# Editing a nanobody against a HIT domain-containing protein

The starting design is a nanobody (VHH) of 122 residues, modelled against a HIT domain-containing protein from an Actinomycetes bacterium. The target sequence may represent one domain of that protein.

Target: MLAREGEHVAKGDGFVAIRDINPQADVHLLVLPERHVDTFRDVSAFTPDESSRMLAFIADTARQAGLEDYRVIVNAGAGAGQTVFHLHWHILGWTGGDAPGMVGV

Starting design: QVQLQESGGGLVQAGGSLRLSCAASGNLDDFFMVGWYRQAPGKERELVAGIILGVLIFYADSVKGRFTISRDNAKNTVYLQMNSLKPEDTAVYYCAVAPGPSGGSGRGYYYWGQGTQVTVSS

In silico complex, binder last:
Amino acid sequence: MLAREGEHVAKGDGFVAIRDINPQADVHLLVLPERHVDTFRDVSAFTPDESSRMLAFIADTARQAGLEDYRVIVNAGAGAGQTVFHLHWHILGWTGGDAPGMVGV
Amino acid sequence: QVQLQESGGGLVQAGGSLRLSCAASGNLDDFFMVGWYRQAPGKERELVAGIILGVLIFYADSVKGRFTISRDNAKNTVYLQMNSLKPEDTAVYYCAVAPGPSGGSGRGYYYWGQGTQVTVSS
Repeated sequence: MLAREGEHVAKGDGFVAIRDINPQADVHLLVLPERHVDTFRDVSAFTPDESSRMLAFIADTARQAGLEDYRVIVNAGAGAGQTVFHLHWHILGWTGGDAPGMVGV
Repeated sequence: QVQLQESGGGLVQAGGSLRLSCAASGNLDDFFMVGWYRQAPGKERELVAGIILGVLIFYADSVKGRFTISRDNAKNTVYLQMNSLKPEDTAVYYCAVAPGPSGGSGRGYYYWGQGTQVTVSS
């Protein structure tokens, strides 16, 4: 049995983008690799090609969401606020004004 | 609060199969991630498999191809089908849910079950 299918924003090349269920910005997206990597510390397990595709997917996800200006955040480790140990990138956009200095991701 | 109850553990010979179940008291659709972790004696608890928002299913490399995570929304239950079991799979298996990856302050987002013992004999 497959997991319940959620609504994803984008998927391809080994990555998926989804909306955060507790958004901390006007637009709050997550980009995740399909294969399991715990944290950003472990990205050395990616080939250069996978790393390049990950960064491109993040940028393409923001572009497809209509964001010109946005913030990209990754938390590495529990001490930095990482709570789910599967690598994920936050893409944050604000449509109603300037971005705040700090966000609670 | 959510309560999680695992079942289905036991003793099995290498090469055998077990199916673990995790019944949740809360609606699993309200959580960012539901998954299974395990802890062997003297080792750290490690991720086995997870489901993020019904969109992404992932597995630890050590179990990929042998274990399958699934959920039954009608029963509010998560399963772990474990095939081709090896002695190194021996551990206490825990069901866990995380409300979100980014809850504003990094508050502890994992709720854990009590665990169920899986023992694989050679």

Residues are numbered sequentially along each chain, without an antibody numbering scheme. The binder's CDR2 lies against target strand residues Val16, Ile18 and Leu32 and reaches His86, while CDR1 touches Ile18, Leu30 and Val84. CDR3 meets target Asp20, Thr83 and His88, and framework residue Leu47 rests on target His36.

All structures and binding effects here are model predictions, not experimental findings. Each mutant is built from, and compared with, the best design so far, called the parent sequence.

## Mutant 1

The edits are Tyr59 to Asn in CDR2 and Pro101 to Trp in CDR3. Tyr59 grazes target His36, while Pro101 packs against target Asp20 and His88 and hydrogen-bonds through its backbone to Thr83. The mutant ranks lower and has no reliable pose. Tryptophan may be too bulky here, though the edits cannot be separated.

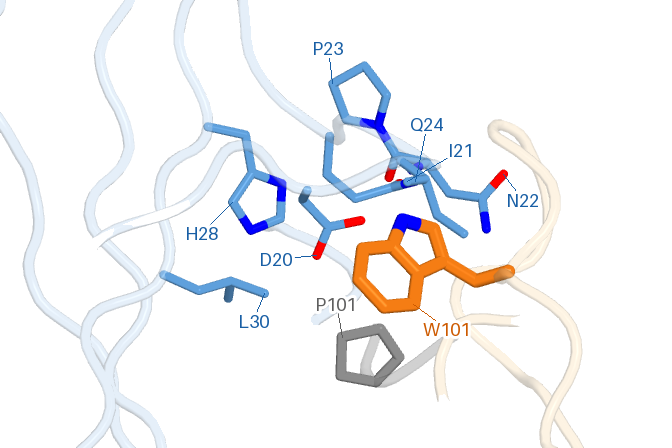
Pro101 to Trp, overlaid on the parent pose near target Asp20, Asn22 and Leu30, with the old side chain gray, the new one orange and target residues blue. These views use one predicted model apiece and draw its polar contacts as dashes; the text goes by what most predictions agree on, which may be fewer bonds.

## Mutant 2

Ile52 to Val and Phe58 to Tyr in CDR2 accompany Tyr109 to Phe in CDR3. Ile52 and Phe58 contact target His86, Phe58 also meets His36, and Tyr109 brushes target Thr83. Although each edit is conservative, the predicted loss is large. The model cannot place the binder confidently, leaving the cause unclear.

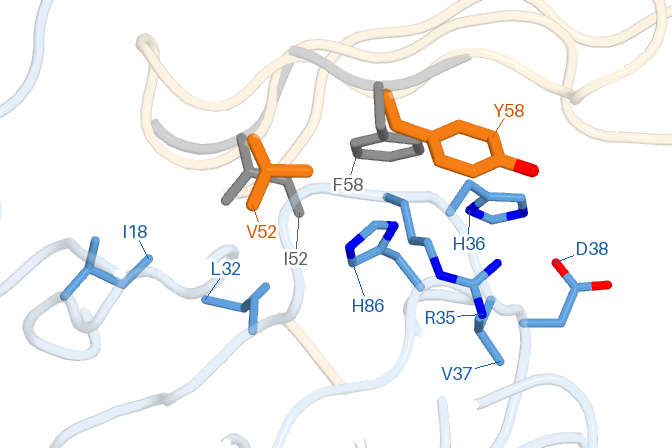
Phe58 to Tyr and Ile52 to Val, overlaid on the parent pose near target Leu32, His36 and His86.

## Mutant 3

Asp29 to Tyr changes a CDR1 residue that scarcely reaches target Arg4. The edit is predicted to be neutral and is not kept. The tyrosine only skims target Glu5, suggesting a peripheral position, although binder Tyr110 gains a hydrogen bond to the target Thr83 backbone.

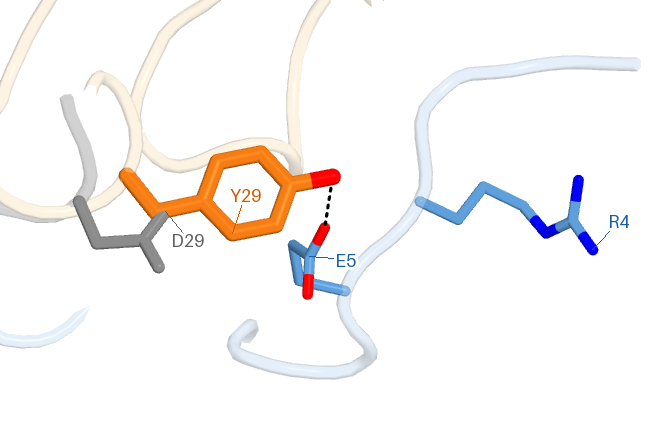
Asp29 to Tyr beside target Arg4 and Glu5.

## Mutant 4

Leu56 to Gly in CDR2 is combined with Ala98 to Val and Ser105 to Asp in CDR3. Leu56 sits against target Val16, Leu32, Glu34 and His86; Ala98 grazes target Val84, and Ser105 has no stable partner. The combination is expected to hurt, and its pose is uncertain. Removing leucine's hydrophobic packing is a plausible, though unisolated, cause.

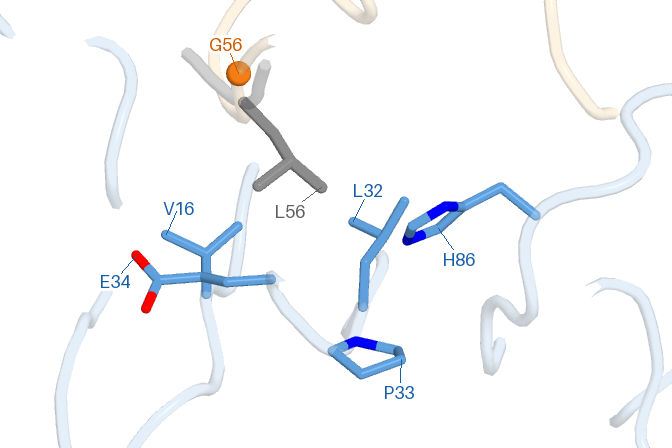
Leu56 to Gly among target Val16, Leu32, Glu34 and His86.

## Mutant 5

Phe32 to Tyr in CDR1 comes with Pro99 to Ile and Gly104 to Tyr in CDR3. Phe32 contacts target Ile18, Leu30 and Val84, Pro99 skims target Ile21 and Asn22, and binder Gly104 brushes the target's C-terminus. The mutant ranks about level, so the parent sequence stays. In a shifted pose, Tyr32 retains target Val84 and hydrogen-bonds to Asp20 and Asn22, while Ile99 and Tyr104 make little contact. Gains and losses may cancel.

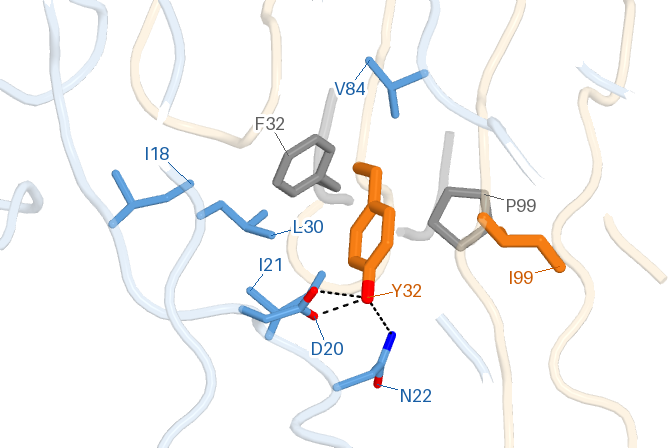
Phe32 to Tyr and Pro99 to Ile near target Ile18, Asp20, Asn22 and Val84.

## Mutant 6

Met33 to Tyr in CDR1 joins Gly54 to Asp and Phe58 to Asn in CDR2. Met33 rests on target Val84, Gly54 lightly touches target Ala3 through Gly6, and Phe58 contacts target His36 and His86. The set is predicted to be beneficial and becomes the parent sequence.

Tyr33 retains target Val84, and Asn58 keeps His36 while hydrogen-bonding to the target Glu34 backbone. Asp54 lies against target Glu5 despite their like charges. Binder Asp30 gains a salt bridge with target Arg4, while Pro101 loses its bond to target Thr83. The new polar contacts may outweigh the costs, but no single edit can be credited.

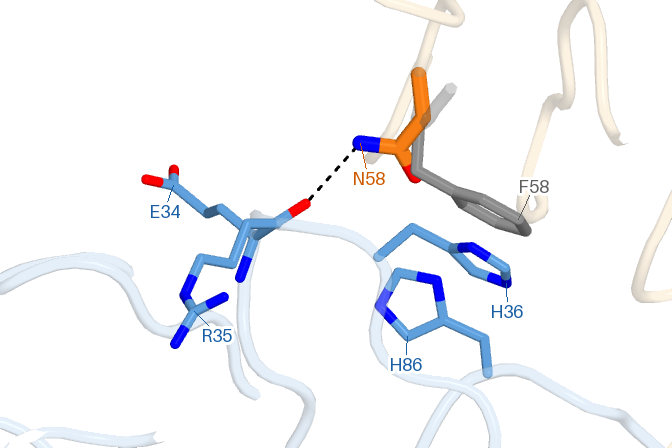
Phe58 to Asn beside target Glu34, His36 and His86.

## Mutant 7

The edits are Asp54 to Gln and Val55 to Arg in CDR2, with Gly108 to Ser in CDR3. Asp54 adjoins target Glu5, Val55 covers target Val16 and Ile18, and Gly108 grazes target Ala78, Gln82 and Thr83. A large predicted loss follows, with no dependable pose. A long, charged side chain may suit valine's hydrophobic site poorly.

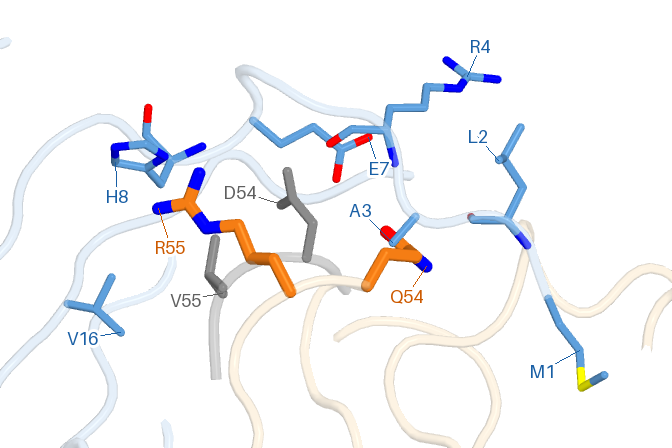
Val55 to Arg and Asp54 to Gln, overlaid on the parent pose near target Arg4, Glu7, His8 and Val16.

## Mutant 8

Ser102 to Asp and Tyr110 to His both lie in CDR3. Ser102 hydrogen-bonds to target Asp20 and touches Gln24; Tyr110 packs against target Phe85 and bonds to its backbone. The mutant ranks higher, and both edits are carried forward.

The pose shifts, with Asp102 hydrogen-bonding to target Asn75, His88 and His90, and His110 resting on target Thr83. Binder Arg107 forms a salt bridge with target Asp20, while the bridge from binder Asp30 disappears. A carboxylate accepts hydrogen bonds well from amides and histidines, which may explain the gain, although His110 could contribute.

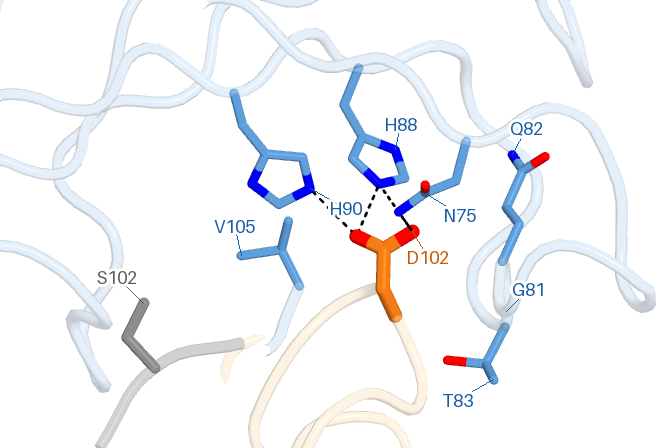
Ser102 to Asp near target Asn75, His88 and His90, with the earlier binder overlaid on the new pose.

## Mutant 9

Gly100 to Pro and Asp102 to Glu alter CDR3, where Gly100 skims target Thr83 and Val84 and Asp102 bonds to target Asn75, His88 and His90. The pair is predicted to be strongly deleterious, and no clear pose emerges. Proline may distort the loop, or the longer glutamate may overshoot its partners.

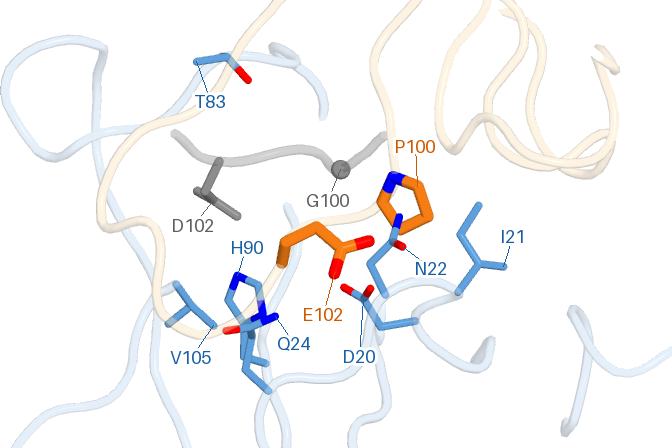
Asp102 to Glu and Gly100 to Pro, overlaid on the parent pose near target Asn22, Thr83 and His90.

## Mutant 10

Phe31 to Tyr in CDR1 is paired with Ile52 to Pro in CDR2. Phe31 brushes target Ile21, and Ile52 contacts target His86. The result is a predicted loss. Both new residues keep those partners, but binder Val55 leaves target Val16, perhaps because proline reshapes CDR2.

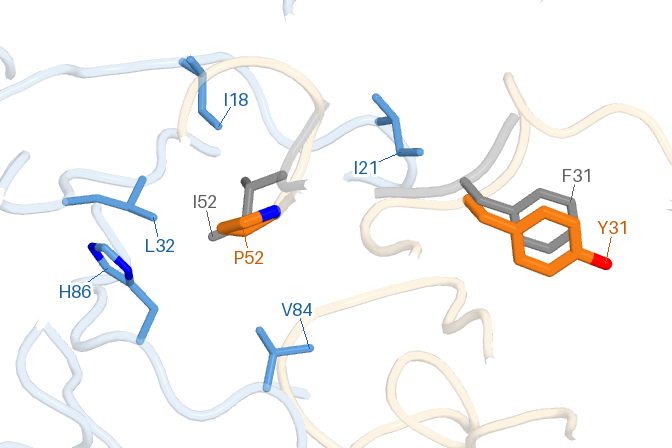
Ile52 to Pro and Phe31 to Tyr near target Ile21, Leu32 and His86.

## Mutant 11

Asn58 to Ser shortens a CDR2 residue that now touches target His36 and hydrogen-bonds to His86. The predicted effect is neutral, and asparagine stays. Serine keeps the His36 contact without the hydrogen bond, suggesting that this bond adds little.

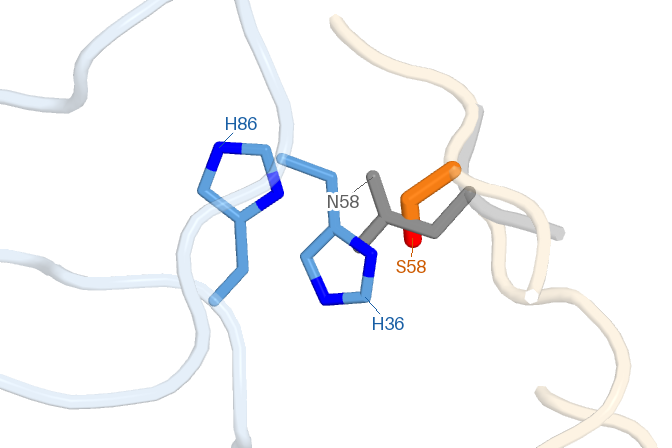
Asn58 to Ser beside target His36 and His86.

## Mutant 12

Leu53 to Arg replaces a CDR2 residue lying against target Ile21. The edit is expected to help and enters the parent sequence.

Arg53 packs against target Ile18 and Ile21 and hydrogen-bonds to the Arg19 backbone. Its aliphatic stem probably preserves leucine's role while its tip reaches a polar partner. CDR3 also adjusts: binder Gly100 and Ser105 gain backbone bonds to target Thr83 and Gly104, respectively, while Pro99 loses one to target Asn22.

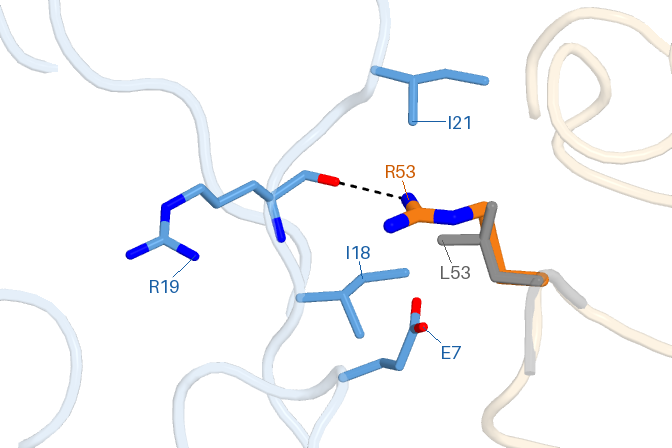
Leu53 to Arg beside target Ile18, Arg19 and Ile21.

## Mutant 13

Val55 to Arg is combined with Asp102 to Ser. Val55 covers target Val16 and Ile18, and Asp102 bonds to target Asn75, His88 and His90. The mutant ranks much lower. Arg55 trades the hydrophobic patch for packing and a hydrogen bond with target His8, while Ser102 bonds only to target His90. Either change could account for the loss.

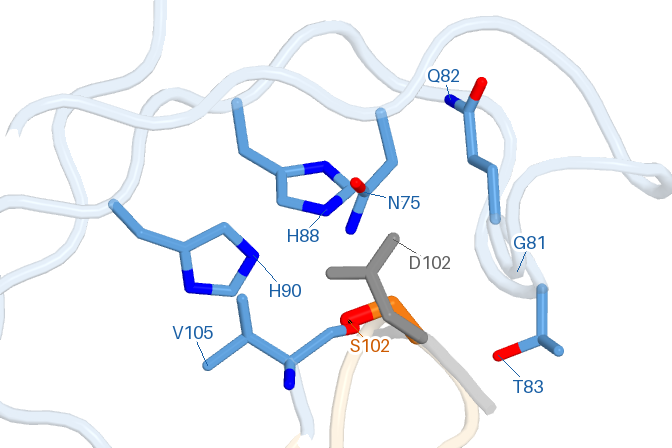
Asp102 to Ser near target Asn75, His88 and His90.

## Mutant 14

Ile52 to Lys changes a CDR2 residue that contacts target Leu32 and His86. This edit is predicted to be strongly deleterious, and the binder has no trustworthy pose. The site probably accommodates a branched hydrophobic side chain better than a flexible, charged one.

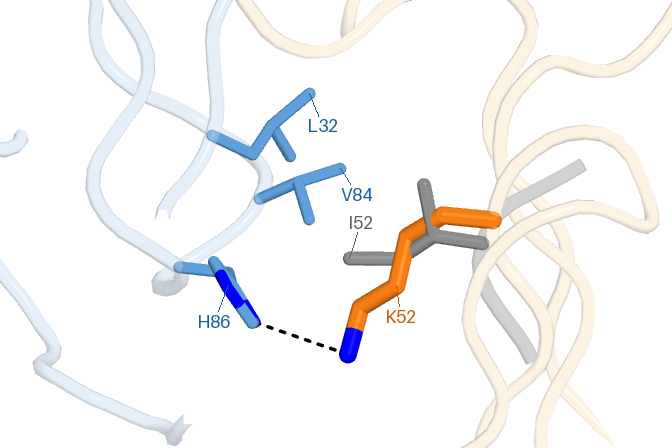
Ile52 to Lys near target Leu32, Val84 and His86.

## Mutant 15

Asp102 to Tyr is tested alone, replacing the CDR3 carboxylate bonded to target Asn75, His88 and His90. The predicted loss is large. Tyr102 hydrogen-bonds to target Asp20 and the Asn22 backbone and packs broadly, including against Gln24, His28 and His90. These contacts apparently cannot replace aspartate's hydrogen-bond network.

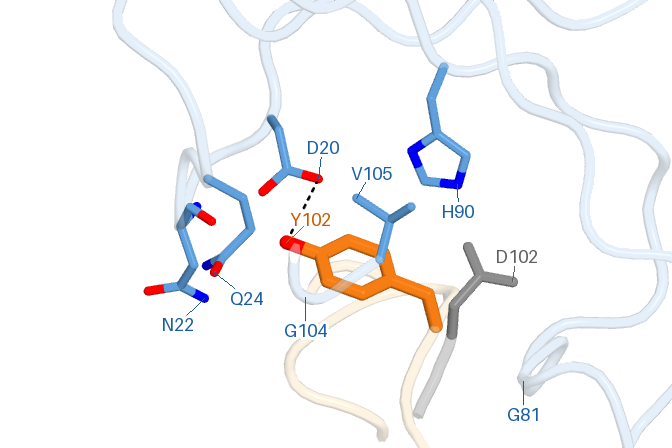
Asp102 to Tyr among target Asp20, Asn22, Gln24 and His90.

## Mutant 16

Ile52 to Tyr and Asp54 to Glu in CDR2 accompany Gly108 to His in CDR3. Ile52 contacts target Leu32 and His86, and Gly108 grazes target Thr83. Asp54 shares a backbone hydrogen bond with target Arg4 and lies near the like-charged Glu7. Together the edits are expected to hurt considerably.

Glu54 gains a salt bridge with target Arg4 and His108 remains peripheral, but Tyr52 exchanges target Leu32 for Val84. Binder Arg53 loses its bond to target Arg19, and Leu56 leaves target Val16, suggesting disturbed CDR2 packing.

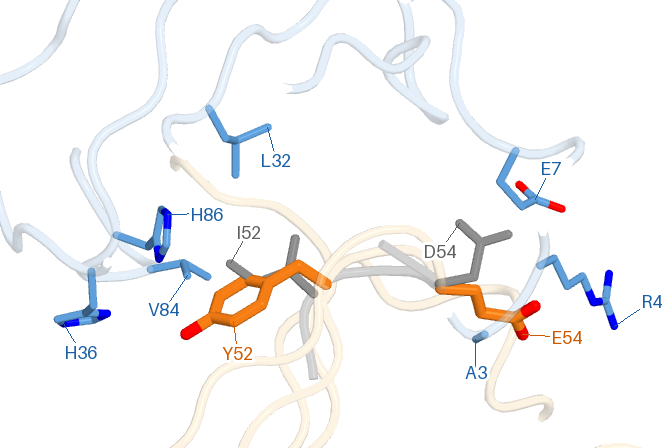
Asp54 to Glu and Ile52 to Tyr near target Arg4, Glu7, Leu32 and His86.

## Mutant 17

The edits are Asp54 to Tyr and Pro101 to Phe. Asp54 lies against target Arg4 and Glu7; Pro101 contacts target Leu30 and His88, with backbone bonds to Thr83 and Val84. The mutant ranks far below the parent sequence. Phe101 keeps proline's contacts and adds packing with target Leu32 and Val84, but Tyr54 lacks the backbone bond to target Arg4. Binder Phe32 leaves target Val84 and Arg53 loses target Ile18 and Arg19, so the added bulk may displace neighbors.

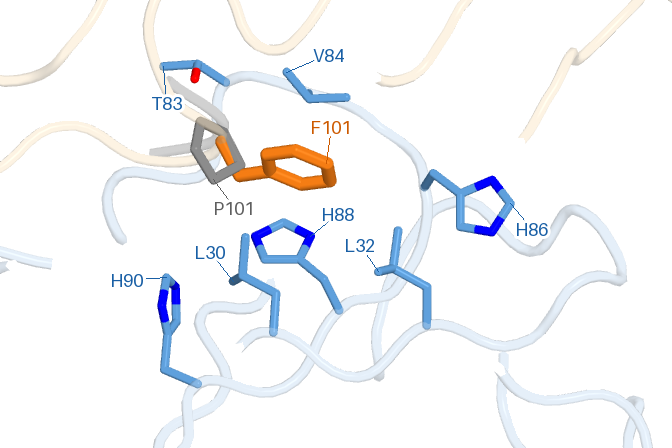
Pro101 to Phe among target Leu30, Leu32, Val84 and His88.

## Mutant 18

Arg53 to Gly, Val55 to Ala and Asp102 to Tyr are made together. Arg53 engages target Ile18, Arg19 and Ile21, Val55 covers target Val16 and Ile18, and Asp102 bonds to target Asn75, His88 and His90. The predicted loss is large and the pose unresolved. Tyr102 alone was predicted to be deleterious, and trimming CDR2 probably removes useful packing too.

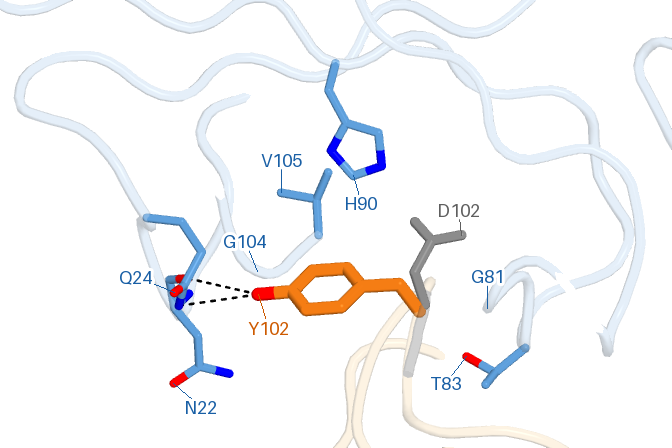
Asp102 to Tyr near target Asn22, Gln24, Thr83 and His90.

## Mutant 19

Phe32 to Arg replaces the CDR1 ring that rests on target Leu30 and Val84. The edit is expected to hurt substantially. Arg32 merely brushes target Ile21, while binder Pro101 loses target Leu30 and Asp102 packs less against target Asn75. The ring probably fills a hydrophobic site and supports CDR3.

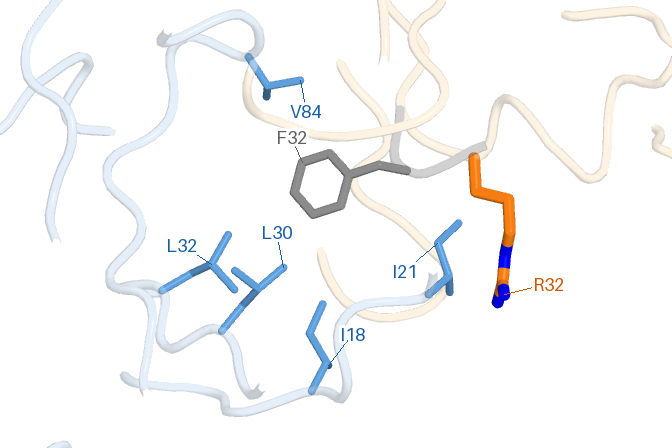
Phe32 to Arg near target Ile21, Leu30 and Val84.

## The final design and what the target favors

The best design is mutant 12, which carries Met33 to Tyr, Leu53 to Arg, Gly54 to Asp, Phe58 to Asn, Ser102 to Asp and Tyr110 to His. It ranks far above the starting design, and its predicted interface is moderately confident.

Final design: QVQLQESGGGLVQAGGSLRLSCAASGNLDDFFYVGWYRQAPGKERELVAGIIRDVLINYADSVKGRFTISRDNAKNTVYLQMNSLKPEDTAVYYCAVAPGPDGGSGRGYHYWGQGTQVTVSS

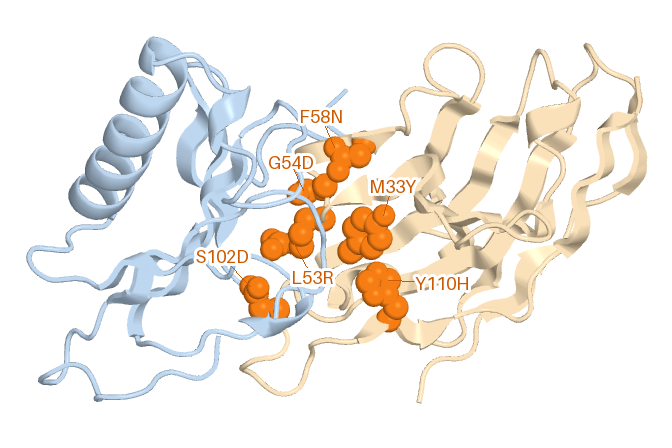
The final complex, with the target pale blue, the binder pale orange and side chains that differ from the start as orange spheres.

The predictions favor hydrophobic cover for target Val16, Ile18, Leu30, Leu32 and Val84. Single edits support a ring at binder position 32 and isoleucine at 52, while evidence for Tyr33, Val55 and Leu56 comes only from contacts and combined edits. At the edge of this patch, binder Arg53 supplies both packing and a hydrogen bond to the target backbone.

In CDR3, the predictions favor a short carboxylate at position 102, facing target Asn75, His88 and His90, preceded by Gly100 and Pro101, whose backbones bond to target Thr83. Binder position 29 appears tolerant, and position 58 accepts asparagine or serine.

The models disfavor positive charge at binder positions 32 and 52, tyrosine at 102 and, less certainly, arginine at 55 or large rings at 101. Extra contacts bring no predicted gain in the mutants that give up the hydrophobic packing or the aspartate network to make them.